Binder substitutions against an Anaerococcus PTS IIB subunit

The site posed a mixed chemical problem: loops with exposed backbone groups lay beside nonpolar side chains, and a binder covering both would displace water from each. The target was the lactose/cellobiose-specific IIB subunit of the Anaerococcus phosphotransferase system (PTS). Every structure and binding outcome here was computed from a modelled interface, not measured.

Target sequence: MKVIVACANGAGTSLMMMNKIKQAFKELDYKGKLDISHCSLSEGKSTGRNADVIFCAINFTKDFDALKSKGVEIIGMKNILSKDEAIEKIKEHNLLEK

Starting minibinder, 78 residues: GKSKFEQAAEEILKVTAKVSPKLLRMLKEALKQAKKVAKSPRQALKLALGYLNESPGNFEKHPKLYRKLKRILRRYLQ

Here is the predicted structure of the unmutated complex.
Amino acid sequence: MKVIVACANGAGTSLMMMNKIKQAFKELDYKGKLDISHCSLSEGKSTGRNADVIFCAINFTKDFDALKSKGVEIIGMKNILSKDEAIEKIKEHNLLEK
Amino acid sequence: GKSKFEQAAEEILKVTAKVSPKLLRMLKEALKQAKKVAKSPRQALKLALGYLNESPGNFEKHPKLYRKLKRILRRYLQ
């Protein structure tokens, strides 16, 4: 499964967010191959068609509407550093089955 | 002495502790992650401000606190 983590800045905050999402997948004992990366919103929009899932802050989910219409799963998080919220979103979107 | 990030973190946590134990716990984690990832105190300050800017919904019930926290971080970034 290819996952992109996108933040406005793309450098440090997306890295912090990606680290929490990686912890969430590990806690849930995801059995598949996790190909996860982080980037800016701009880079996420340009490269995201190749991703299965994009995580971003919830206030940016509409930036990815074009990709959502192409079948990319867009997941907004209210607290981008919440492992518990990431776990909830992974379950809600059935990502463990990918 | 204390870095600008450490001074800002102390001020932020003191102000937040008077308002919400839940937000206090969230900010402690965010500041910890900012320090862990940052290569300098200035970058840690920028990451903390970035966290606030990308998590505004968590402060919906405390808009005055939210504005104050961003003001504190911006002051230390001058």

Binder helices 2 and 3 and the following loop faced target residues C7 to K20, F60, and the K78 to L81 loop. Each step was compared with the incumbent, the best design so far.

Step 1 was E54M in helix 3, where the glutamate touched target C7 and F60 and hydrogen-bonded to T13 and the A8 backbone. Binding-wise, the variant was predicted to be about unchanged, and was not kept. Methionine lay against target A8, A57, F60 and I80, so nonpolar packing may have offset the lost hydrogen bonds.

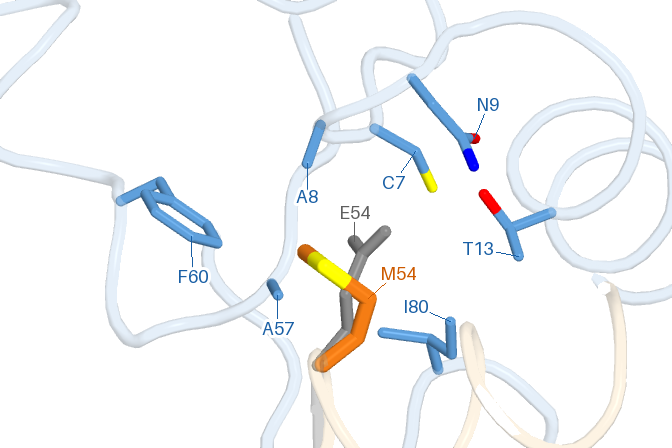
E54M near target C7, A8, T13 and F60, with the old side chain gray, the new one orange and target residues blue. Each close-up shows one of several predicted models, with close polar atoms joined by dashes; the text goes by what most predictions agree on, which may be fewer bonds.

Step 2 combined L27M in helix 2 with Q43H in helix 3, neither position steadily touching the target. Carrying both, the design was predicted to bind more strongly, and became the incumbent. The new residues made no steady contact either, leaving the gain unexplained.

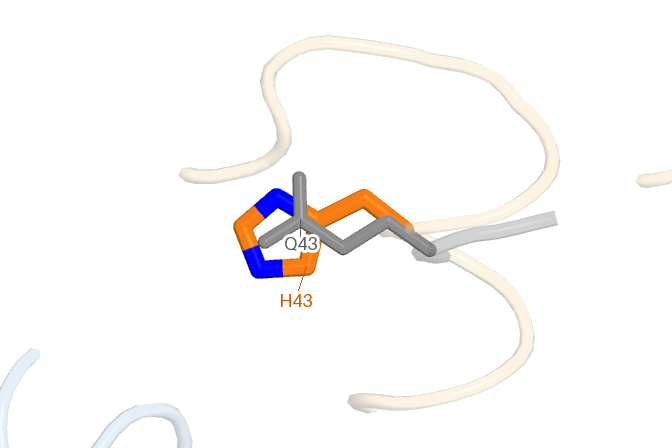
Q43H, with no target residue close enough to draw.

Step 3 was M26Q, at a helix 2 methionine that grazed target N79. If it went ahead, the incumbent was expected to be outperformed, so it was adopted. Glutamine also only grazed N79, but binder Y51 gained packing there, and E54 reached target A8 and I80. The benefit may have been indirect.

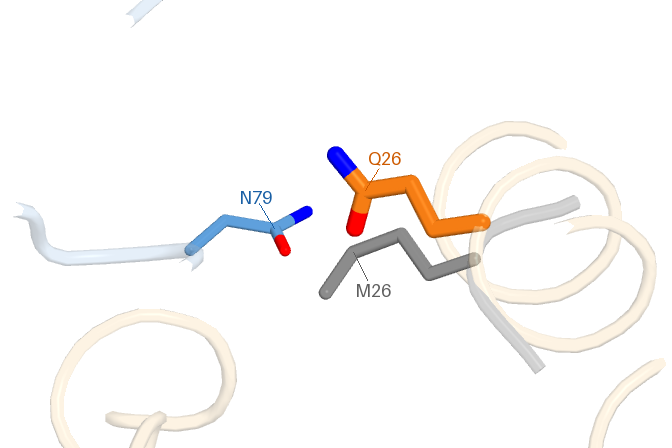
M26Q beside target N79.

Step 4 paired G50K with E54D in helix 3. The glycine skimmed target N9 and T13, while the glutamate bonded to T13 and the A8 and N9 backbone. With both, predicted binding weakened, and the incumbent stayed. Lysine added no firm contact, and aspartate kept T13 but lost the backbone bonds, plausibly because it is one carbon shorter. Either could have been responsible.

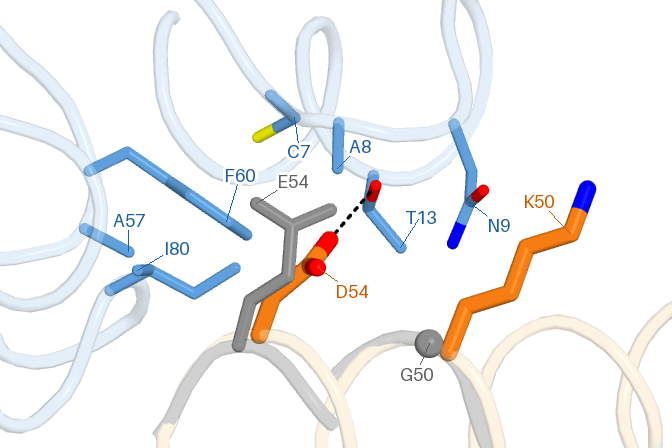
G50K and E54D near target A8, N9, T13 and I80.

Step 5 was Y51L in helix 3, where tyrosine hydrogen-bonded to target N79 and lay across N79, I80 and L81. In terms of predicted binding, this was a large setback, and it was dropped. Leucine touched target T13, M16 and L81 instead, suggesting that spanning the loop took the ring's reach and its hydroxyl.

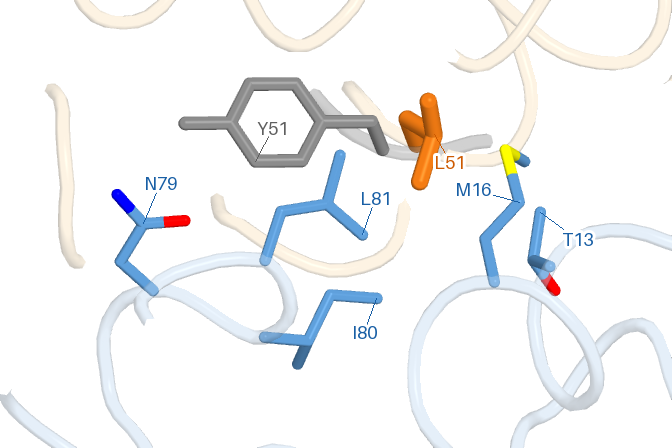
Y51L among target T13, M16, N79, I80 and L81.

Step 6 combined L47A and Y51I, replacing that tyrosine and a helix 3 leucine that covered target A11, G12, T13 and M16. Binding-wise, the variant was predicted to be severely impaired, and was discarded. It could not be placed reliably on the target, perhaps because two central side chains had shrunk together.

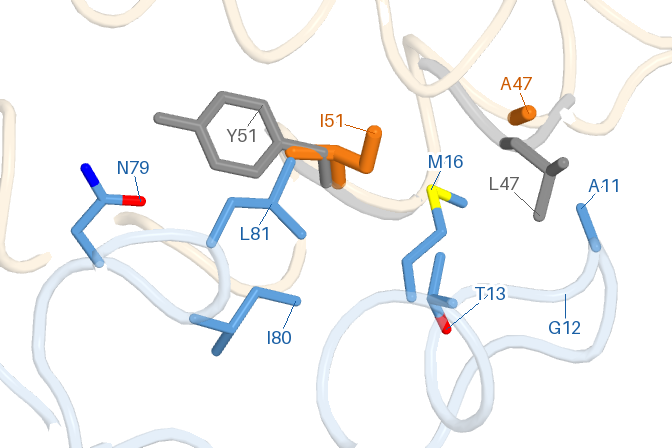
L47A and Y51I with target A11 to T13, M16 and N79 to L81.

Step 7 was N58V, at a binder loop residue resting against target N79. Carrying it, the design was expected to bind more strongly than the incumbent, and replaced it. Valine kept the same contact. A nonpolar group may have been cheaper to bury than an amide, which must shed bound water.

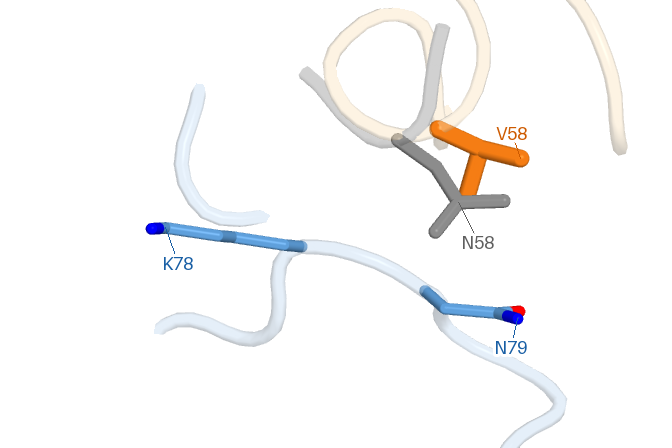
N58V beside target K78 and N79.

Step 8 was G50T, at the glycine skimming target N9 and T13. If it went ahead, the incumbent was predicted to remain much the better binder, so it was declined. Threonine pressed against T13, while binder L47 lost that contact and P56 lost target N59. A branched side chain probably crowded this close approach.

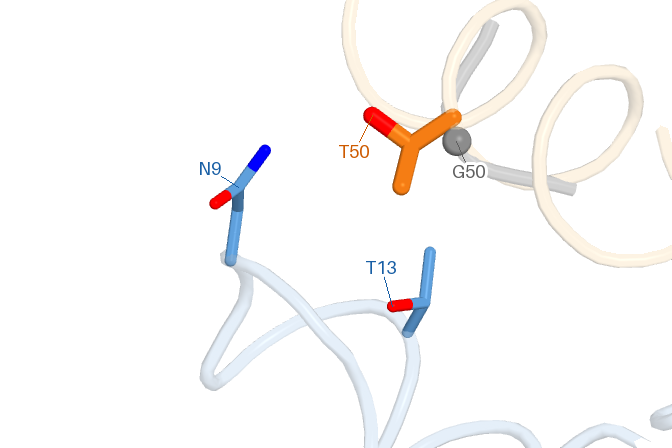
G50T beside target N9 and T13.

Step 9 joined A30V in helix 2, where alanine just reached target L81, with L69V in helix 4, which had no steady target contact. With both, modelled binding improved, and both were kept. V30 packed against L81, and hydrogen bonds appeared from binder Q26 to target N79 and from binder S55 to the target K78 backbone. Better filling beside L81 was a plausible cause, but was not isolated.

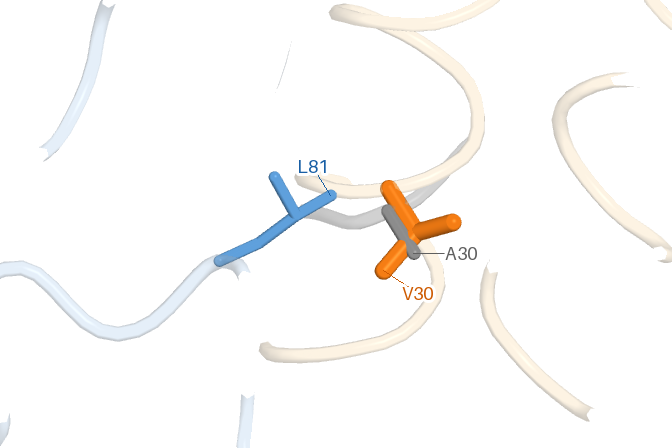
A30V beside target L81.

Step 10 made V30D and V37R in helix 2, where the first valine touched target L81 and the second L15 and M16. In terms of predicted binding, the pair fell far behind the incumbent and was dropped. No dependable bound arrangement emerged. Placing charges against nonpolar surfaces was the likely difficulty.

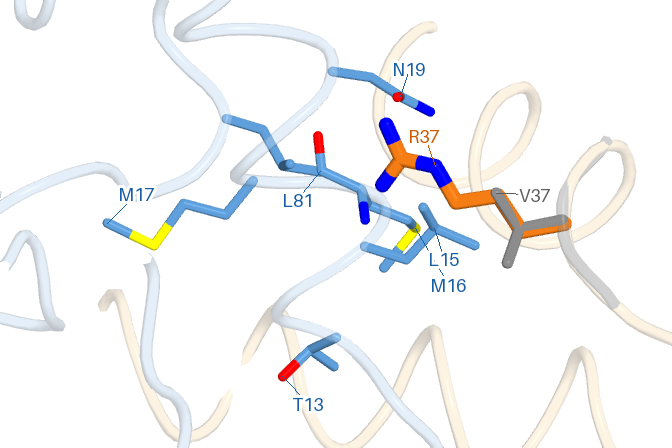
V37R, with the variant laid onto the earlier design's pose, near target L15, M16 and N19.

Step 11 combined V30A, at the contact with target L81, and H43E, where histidine by now hydrogen-bonded to the target A11 backbone. Binding-wise, the variant was computed to be impaired, and the incumbent stood. Alanine scarcely reached L81, and glutamate made no steady contact. Either loss could have mattered.

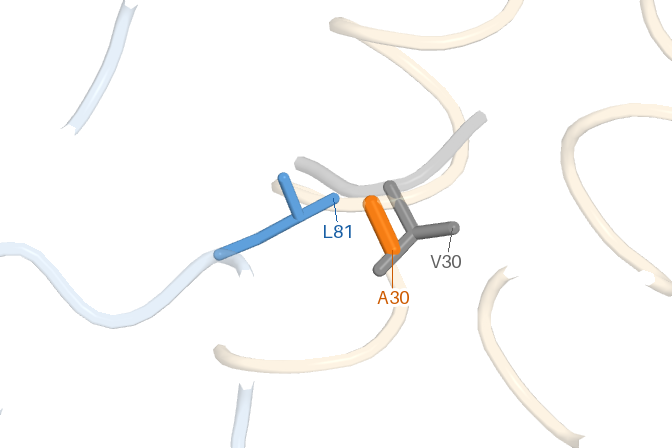
V30A beside target L81.

Step 12 paired Q33W with E54A. The helix 2 glutamine lay against target M16 and K20, and the glutamate bonded to A8, N9 and T13. Carrying both, the design was predicted to bind far more weakly, and was set aside. Tryptophan touched M16 and L81, binder E29 lost its salt bridge to target K20, and alanine made only glancing contacts. Both sites probably suffered.

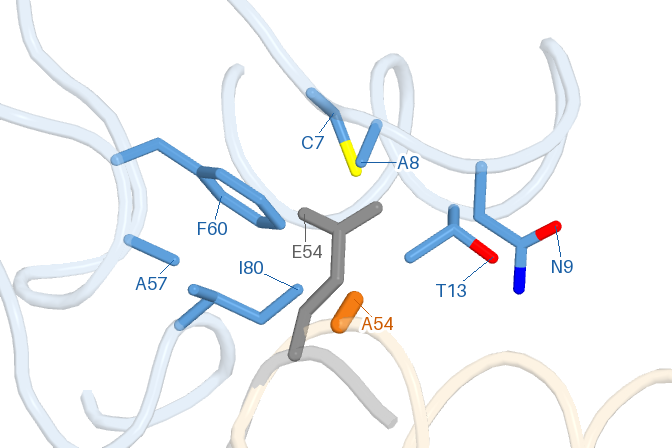
E54A near target C7, A8, N9, T13 and F60.

Step 13 combined E54A, at the same glutamate, with V58A, at the valine on target N79. If these went ahead, the incumbent was expected to bind far better, so it stayed. A58 still touched N79, whereas A54 packed only against target I80. This pointed toward a vacancy at position 54 as the cause, although E54A was never tried alone.

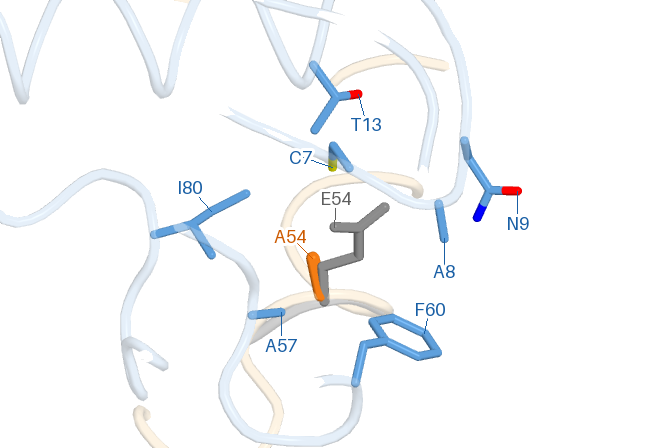
E54A near target A8, N9, T13 and I80.

Step 14 joined V30A, at the contact with target L81, and V69I, away from the interface. With both, predicted binding held roughly steady, and neither was kept. Alanine again loosened the L81 contact. Unless isoleucine compensated, that packing mattered little, which made H43E the likelier cause in step 11.

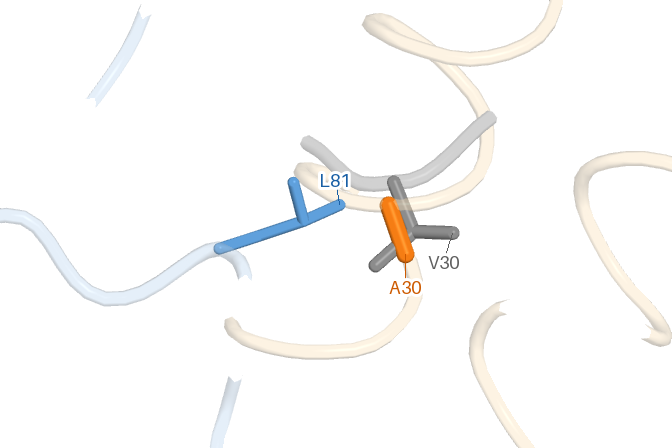
V30A next to target L81.

Step 15 was S55Q, at a binder loop serine hydrogen-bonded to the backbone of target K78 and I80. In terms of modelled binding, it was a large loss and was rejected. Glutamine kept only the I80 bond while pressing on N79 and I80, and binder E60 lost its salt bridge to target K78. The longer side chain may have pushed the loops out of alignment.

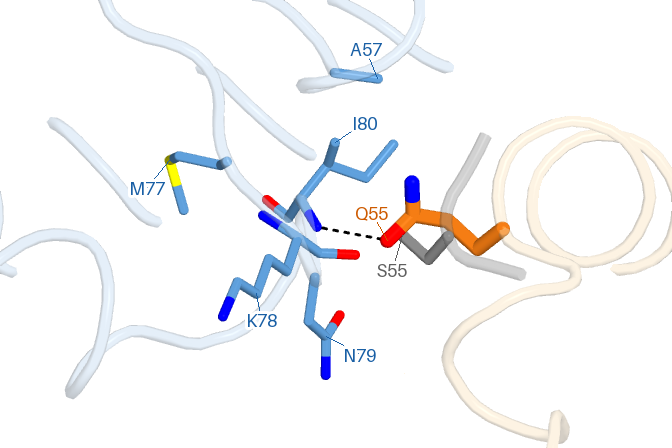
S55Q near target K78, N79 and I80.

Step 16 was L47V, at the leucine covering target A11, G12, T13 and M16. Binding-wise, the variant was predicted to be greatly impaired, and leucine stayed. Valine reached only G12 and M16, and binder S55 and E60 lost their links to target K78. Being nonpolar was apparently insufficient without leucine's length.

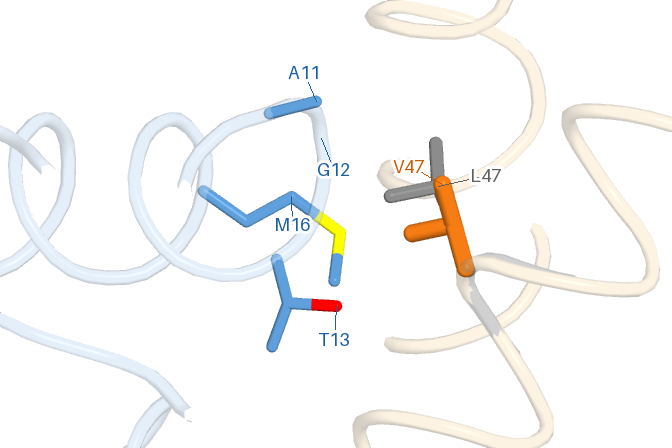
L47V against target A11, G12, T13 and M16.

Step 17 was S55N, again at the serine bonded to target K78 and I80. Carrying it, the design was expected to bind much like the incumbent, which remained. Asparagine lost the K78 bond but bonded to and packed against I80, and the binder's E60 salt bridge survived. Glutamine's extra length therefore seemed a better explanation for step 15 than the missing bond.

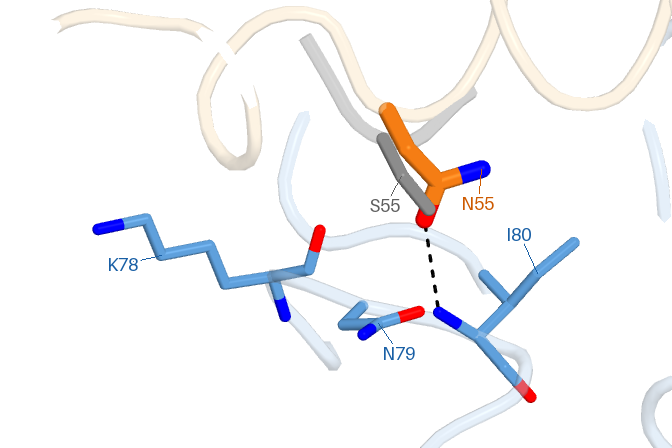
S55N near target K78, N79 and I80.

Step 18 combined L47H and E54F, replacing the leucine over target A11 to T13 and M16 and the glutamate bonded to A8, N9 and T13. If both went ahead, the incumbent was predicted to be by far the better binder, so neither did. Histidine reached only G12 and M16. Phenylalanine touched target C7, A8, A57 and F60 without hydrogen bonds. Either rigid ring may have fitted poorly.

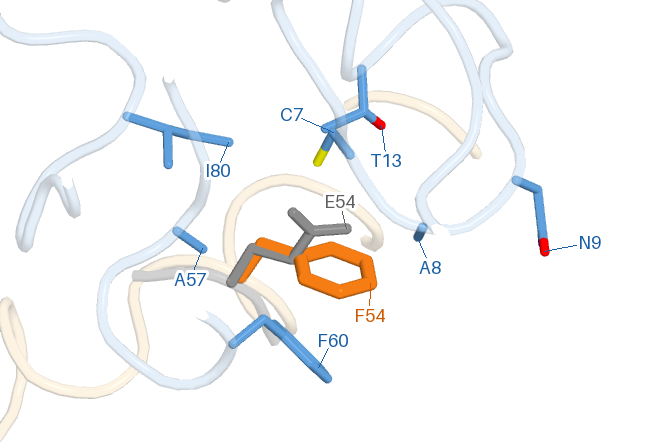
E54F among target C7, A8, A57 and F60.

Step 19 paired Q26I, at the glutamine hydrogen-bonded to target N79, with V69L, which restored the starting residue outside the interface. With both, predicted binding improved, and the variant became the incumbent. Isoleucine only brushed N79 and leucine made no steady contact, so the contacts did not explain the gain.

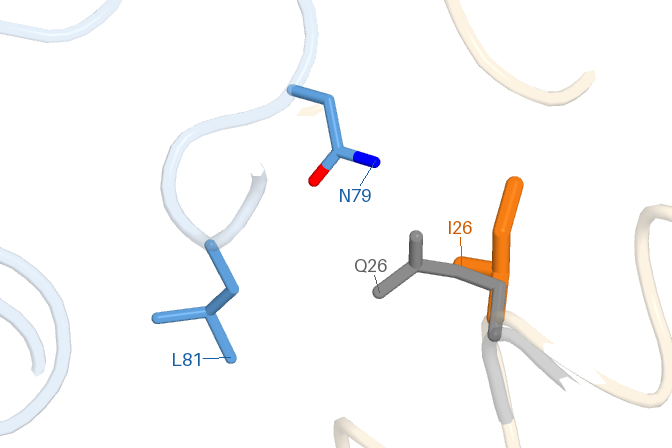
Q26I near target N79 and L81.

That variant was the best overall, with predicted binding far better than the start. It carried M26I, L27M, A30V, Q43H and N58V, and its interface was modelled with confidence.

Final sequence: GKSKFEQAAEEILKVTAKVSPKLLRIMKEVLKQAKKVAKSPRHALKLALGYLNESPGVFEKHPKLYRKLKRILRRYLQ

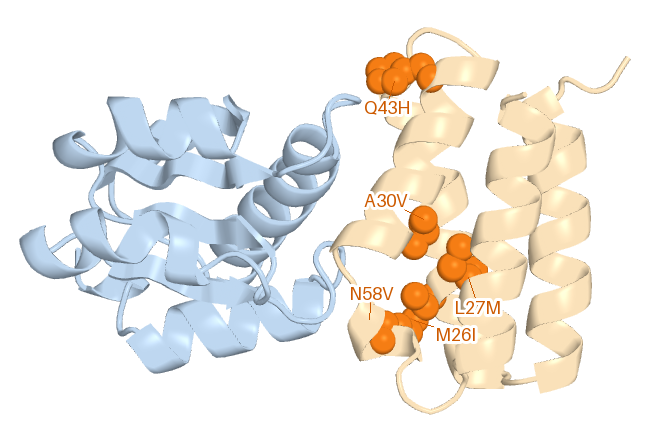
The final complex, with the target pale blue, the binder pale orange and side chains that differ from the start as orange spheres.

The predictions favored an interface built on binder helix 3: leucine at 47 over target A11 to T13 and M16, tyrosine at 51 across target N79 to L81, and glycine at 50. Position 54 suited a long, flexible side chain, either glutamate for hydrogen bonds or methionine for packing. In the binder loop, they favored serine or asparagine at 55 and valine at 58, with E60 paired to target K78.

Around that core, the best model placed binder H43 at the target A11 backbone, V30 and V37 on nonpolar target side chains, and E29 and Q33 at target K20, though none was tested alone. The predictions disfavored valine at 47, threonine at 50, leucine at 51 and glutamine at 55. Less certainly, because these came in paired substitutions, they also disfavored short or aromatic residues at 54 and charges at 30, 37 and 43.